Researcher: The target is an ACB domain-containing protein, with this sequence: MPAETSNPVFNNAANEEVQKLPEMGINLSNDQLLKLYGYYKIATGCDITKESAPGMFNIRQKEKWRSWKAKVDEGNTAEQAQEKYIQLVEEYKKGKKSGQ

The starting minibinder has this sequence: MLEALRKLYSRVDNGGSMSIKEAEKEAVDILNKEALAYFALGGISPARRKETRKEIIKHIYKFFKKNANDHQAITAFLKQMIKELSQ

Computed backbone of the complex, before any changes:
């Protein structure tokens, strides 16, 4: 589902710019993707207290959950998470190499 | 790792003579031997691989302790663990 927040700059970063990174020759590392995911969940208004923790053995979902929880624990508001997401996407566009 | 765990599951599920304690030991041994390489292939960061293995092993010990006399629960647990790890 595309992001539909009241922040059009964030919506564009999430819906268009991130999706186009492979076409630009930019392949994000797993750590970079997890960081974006954590901010995305807060930026789009997801409430971590209303979701069950992933199953103990579902390792991919657990890593996503940890990234999200860490950013919730930092006290990010949705607006702050939107700004950080935008900044990360701009930073990643400048890097041009996977995993740097 | 999944292949080894599936073989373990088959031996436990087929009504074999393997005790619950033996099954626990073998599951933990498989994780100690094979989990780090499996997690690396799955893209888990180096910092998280050892901690993830530790968390899984701790959960195995907890589940087997709670269900030490329930062969059906142990069999279902192994099946579910394999299913989730393969995702």

Modeller: All structures and effects of sequence changes here are computed predictions, not measurements.

Researcher: I'm curious whether R48A leaves the target bound more firmly than the starting design does.

Modeller: No, far less firmly, by prediction. The binder's Arg48, in helix 3, forms a salt bridge with target Glu63 and packs against both Glu63 and Arg66, despite sharing the latter's charge. Alanine has neither the reach nor a polar group to do this. The mutant has no reliable bound structure, so blaming those lost contacts is an inference.

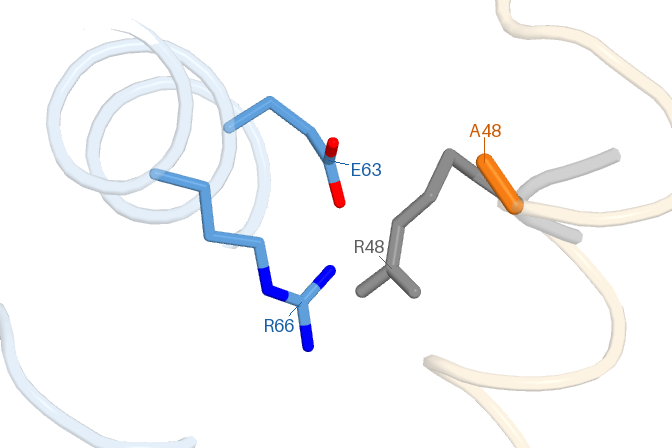
R48A beside target Glu63 and Arg66, with the old side chain gray, the new one orange and target residues blue. Dashes in these pictures mark polar contacts in a single prediction; only those that persist from model to model count as bonds in the text.

Researcher: Say whether R48I hurts or helps binding to the target.

Modeller: It hurts predicted binding badly, and the binder can no longer be placed with confidence. Isoleucine offers more nonpolar surface than alanine, but it cannot hydrogen-bond to target Glu63. Greasy bulk alone seems a poor match for this charged patch.

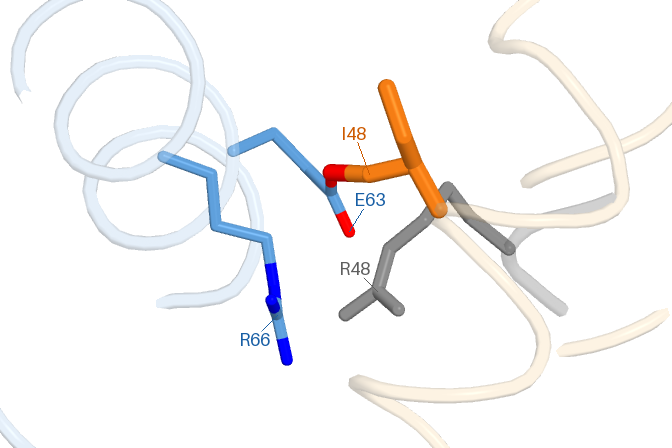
R48I with target Glu63 and Arg66.

Researcher: Does the E84R mutant retain less affinity than the running best, still the starting design?

Modeller: Yes, it is predicted to retain less. The binder's Glu84, in helix 4, hydrogen-bonds to the backbone of target Phe57 and Asn58 and rests against Phe57. A carboxylate can accept hydrogen bonds from a loop's backbone amides, whereas arginine is a donor. That may explain the loss, though the mutant's placement is uncertain.

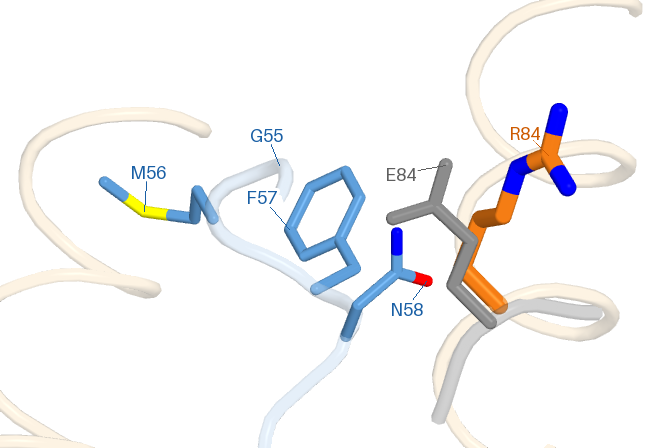
E84R with target Gly55, Met56, Phe57 and Asn58.

Researcher: What is the net effect on binding of R48G?

Modeller: A large net loss in computed binding, with no dependable bound arrangement. Glycine leaves no side chain to meet target Glu63 and Arg66, and its flexibility may also loosen helix 3. Like alanine and isoleucine, it gives Glu63 no polar partner.

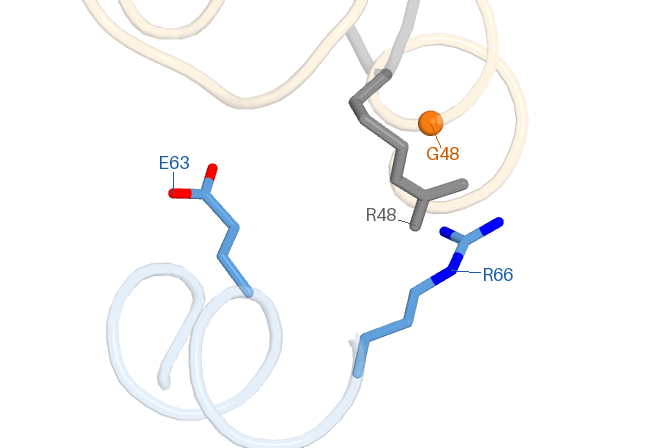
R48G with target Glu63 and Arg66.

Researcher: Will I56Q let the binder engage the target more strongly?

Modeller: No, less strongly, as modelled. The binder's Ile56, in helix 3, lies against Phe57 and Ile59, a hydrophobic pair on the target. The mutant's contacts cannot be trusted, but burying a polar amide against these side chains would probably cost hydrogen bonds to water without replacing them.

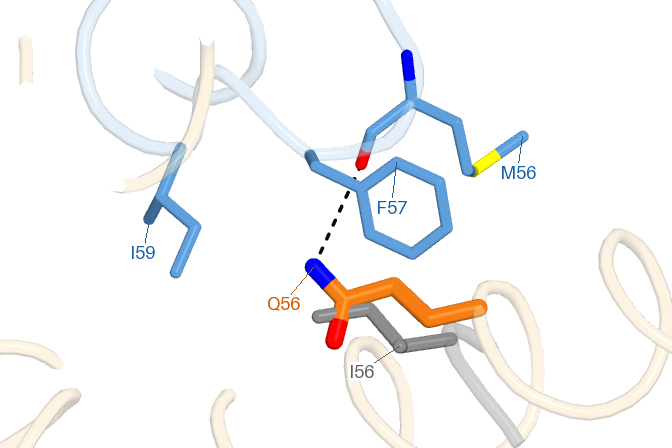
I56Q with target Met56, Phe57 and Ile59.

Researcher: How would you characterise the impact of I56M on the bound state?

Modeller: The bound state is predicted to be stabilised, and this mutant becomes the running best. Methionine keeps the contacts with target Phe57 and Ile59. Around it, the binder's Tyr38, Phe39 and Leu85 now meet Ile59, while its Thr52 loses that contact. A flexible, unbranched side chain that stays nonpolar may let its neighbours close around Ile59.

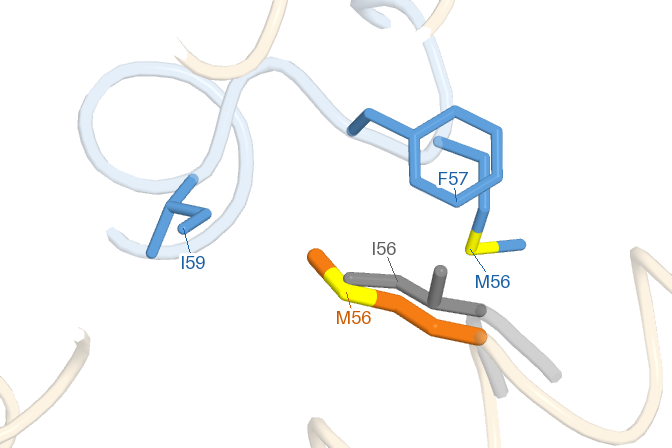
I56M with target Met56, Phe57 and Ile59.

Researcher: With I56M carried forward, I wonder whether F77I leaves the target bound more firmly.

Modeller: No, about as firmly in the prediction, so Phe77 stays. Either side chain reaches target Phe57 from helix 4. The binder's Gln80 gains a contact with that ring as its Leu85 loses one. Position 77 apparently does not have to be aromatic.

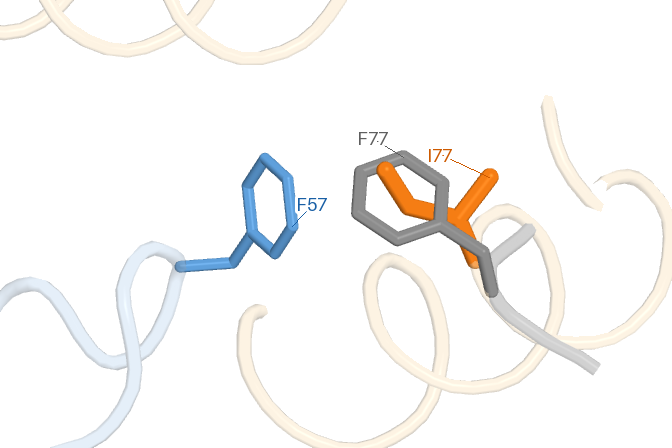
F77I with target Phe57.

Researcher: Does R48N hurt or help binding?

Modeller: Neither, as computed, and Arg48 is kept. Asparagine trades the salt bridge for a hydrogen bond to target Glu63 and still packs against Glu63 and Arg66. Binder Thr52 gains a hydrogen bond to Arg66, binder Met56 meets the target's own Met56, and binder Leu85 leaves target Ile59. A polar partner for Glu63 may matter more than a positive charge. However, this mutant carries I56M and the earlier ones at position 48 do not, so the comparison is imperfect.

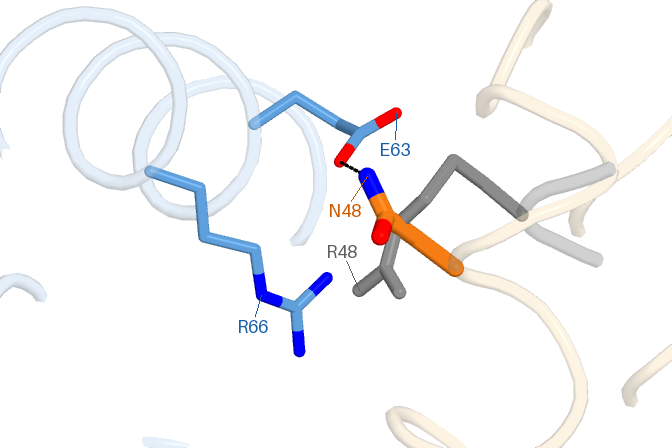
R48N with target Glu63 and Arg66.

Researcher: Does the T52L mutant retain less affinity than the running best?

Modeller: No, its predicted affinity is far higher, and T52L joins I56M in the running best. Thr52, in helix 3, only grazes target Glu63, whereas leucine packs against target Ile59 and Lys62. Lysine has a long hydrocarbon stem beneath its charge, so both offer nonpolar surface. Leucine probably fills space that threonine cannot reach, and it also tends to suit a helix better.

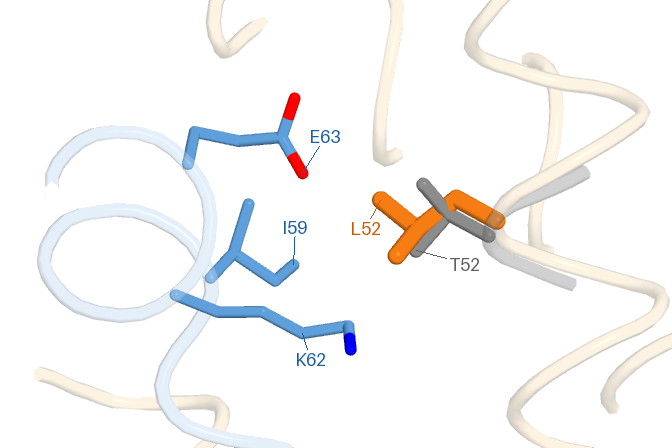
T52L with target Ile59, Lys62 and Glu63.

Researcher: What is the net effect when the running best takes on E51D?

Modeller: No net effect on modelled binding, so it is not kept. Glu51, in helix 3, just brushes target Arg66, and the shorter aspartate makes no lasting contact. Binder Leu52 also loses its contact with target Ile59. Neither contact appears to contribute much in this design.

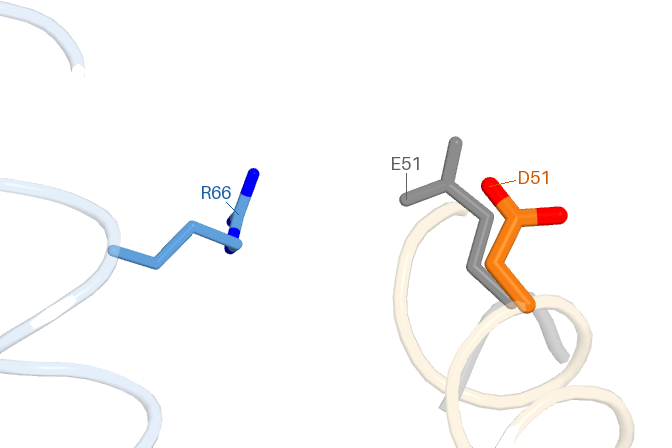
E51D with target Arg66.

Researcher: Will G42N make the binder engage the target more strongly?

Modeller: No, it is expected to bind about as strongly, and the running best is unchanged. Gly42, in helix 2, has only a glancing contact with target Asn30, and asparagine finds no steady partner, so its amide presumably stays in water. Binder Leu52 again slips off target Ile59 at no evident cost.

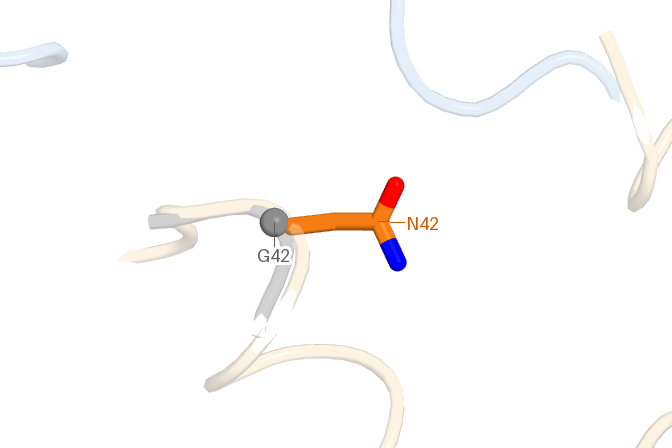
Close-up of G42N, with no target residue near enough to be drawn.

Researcher: How does G42F affect the bound state?

Modeller: It stabilises the predicted complex and is carried forward with I56M and T52L. The new ring lies against target Ile59 and Arg60. The binder's Ile44, Leu52 and Met56 all give up contact with Ile59, and its Met56 picks up target Met56. The ring likely spans a gap that glycine and asparagine leave open, though the repacking around it may also contribute.

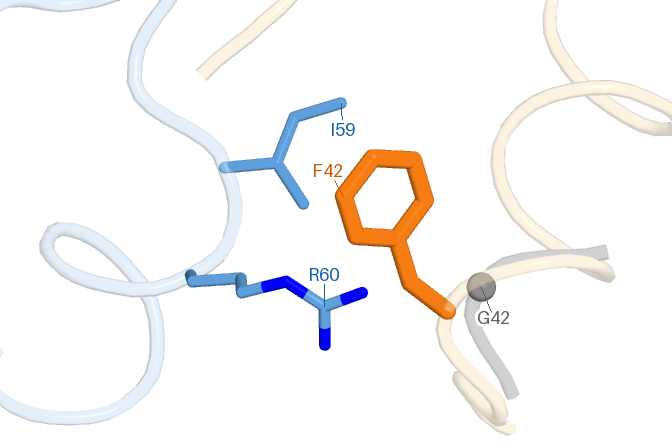
G42F with target Ile59 and Arg60.

Researcher: I'd like to know whether E84L leaves the target held more firmly than the running best does.

Modeller: No, less firmly, according to the prediction, so Glu84 remains. Leucine still touches target Phe57 and Asn58, but loses the contact with Gly55 and the hydrogen bond to the Phe57 backbone. New packing of binder Glu55 against target Met56, and of binder Met56 against target Ile59, does not compensate. Together with E84R, this suggests that position 84 needs a hydrogen-bond acceptor.

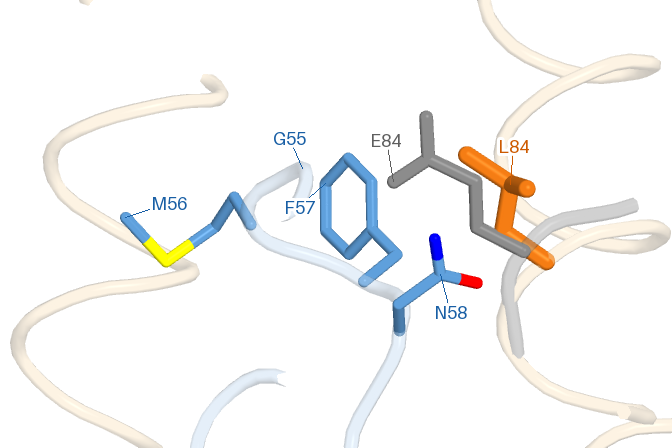
E84L with target Gly55, Met56, Phe57 and Asn58.

Researcher: Tell me whether H59Y hurts or helps.

Modeller: Neither, in terms of predicted binding, and His59 stays. From helix 3, histidine and tyrosine both rest against target Met56 and Phe57. Either flat ring seems to cover that surface adequately, with no visible benefit from the hydroxyl.

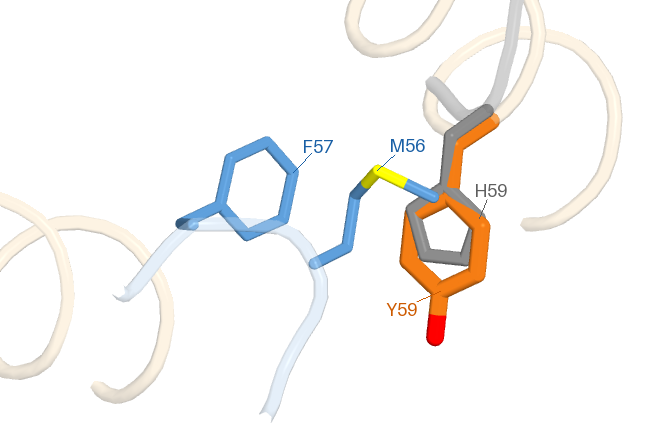
H59Y with target Met56 and Phe57.

Researcher: Does the Y38F mutant keep less affinity than the running best?

Modeller: No, its computed affinity is about the same, so Tyr38 is retained. Both rings reach target Ile59 from helix 2, which suggests the hydroxyl is dispensable. Elsewhere, binder Met56 regains Ile59, while target Phe57 loses its packing with binder Ile60 and its backbone hydrogen bond with binder Leu85. These shifts may be minor or may cancel out.

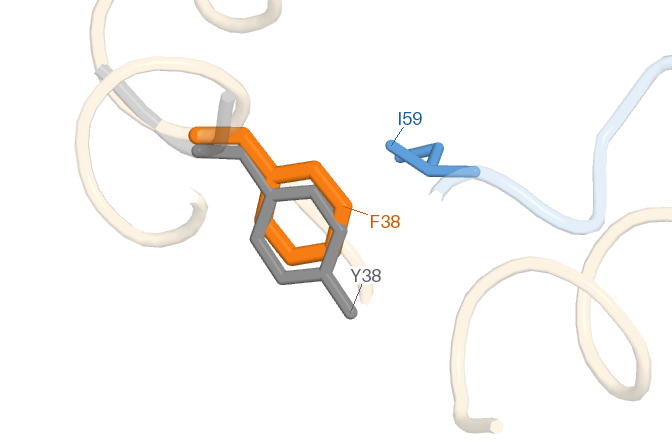
Y38F with target Ile59.

Researcher: What is the net effect on binding of the L85M substitution?

Modeller: No net effect is predicted, and Leu85 stays. In helix 4, methionine keeps both the packing against target Phe57 and the hydrogen bond to it, but loses contact with Ile59. That hydrogen bond joins the two backbones, so it need not depend on a particular side chain.

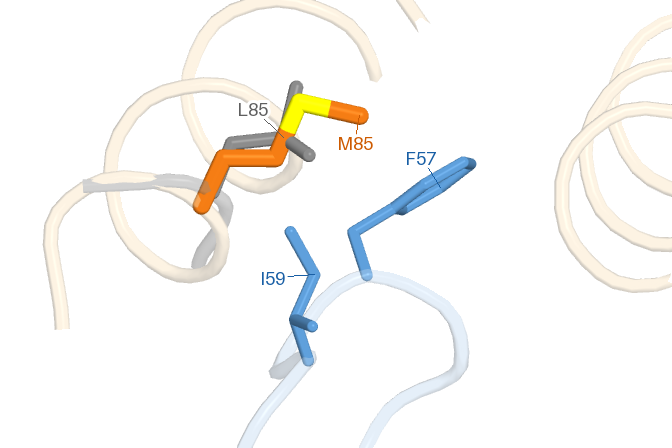
L85M with target Phe57 and Ile59.

Researcher: Will S45N let the binder engage the target more strongly?

Modeller: Yes, more strongly, by prediction, and this mutant becomes the running best. Ser45, in the loop between helices 2 and 3, hardly reaches target Asp31, whereas asparagine hydrogen-bonds to it. The longer side chain probably brings a donor within range of the carboxylate.

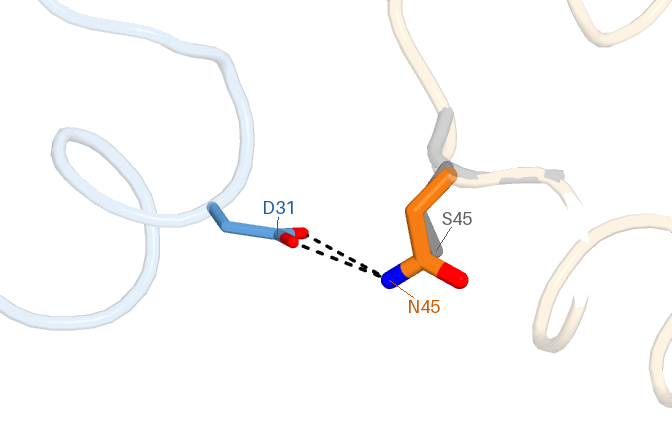
S45N with target Asp31.

Researcher: Which design is best overall?

Modeller: The one carrying G42F+S45N+T52L+I56M, which is predicted to bind far better than the start and has a confidently modelled interface. Its sequence is: MLEALRKLYSRVDNGGSMSIKEAEKEAVDILNKEALAYFALFGINPARRKELRKEMIKHIYKFFKKNANDHQAITAFLKQMIKELSQ

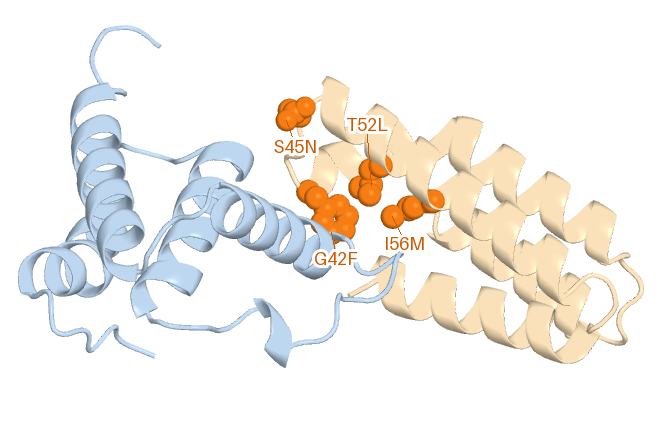
The whole final complex, with the target pale blue, the binder pale orange and the side chains that differ from the start as orange spheres.

Researcher: What does this target want from a binder?

Modeller: The predictions favor a largely nonpolar cradle around target Phe57 and Ile59. The binder's Met56, His59, Ile60, Phe77, Met81 and Leu85 surround Phe57, while its Tyr38, Phe39, Phe42 and Leu85 cover Ile59. The preferred side chains are a flexible methionine at 56, an aromatic ring at 42 and, for the largest gain, leucine at 52, which ends up against target Lys62. Broadly similar side chains at 38, 59, 77 and 85 are tolerated without improving anything.

Around that core, they favor well-placed polar partners: asparagine at binder position 45 for target Asp31, arginine or asparagine at 48 for target Glu63, and glutamate at 84 for the backbone of the target's loop. Binder Glu51 and Glu55 form salt bridges with target Arg66 and Lys62, respectively, in the final model, though no mutant isolates the value of those bridges. The predictions argue against glycine or a nonpolar residue at 48, a polar amide at 56, and a side chain at 84 that cannot accept a hydrogen bond.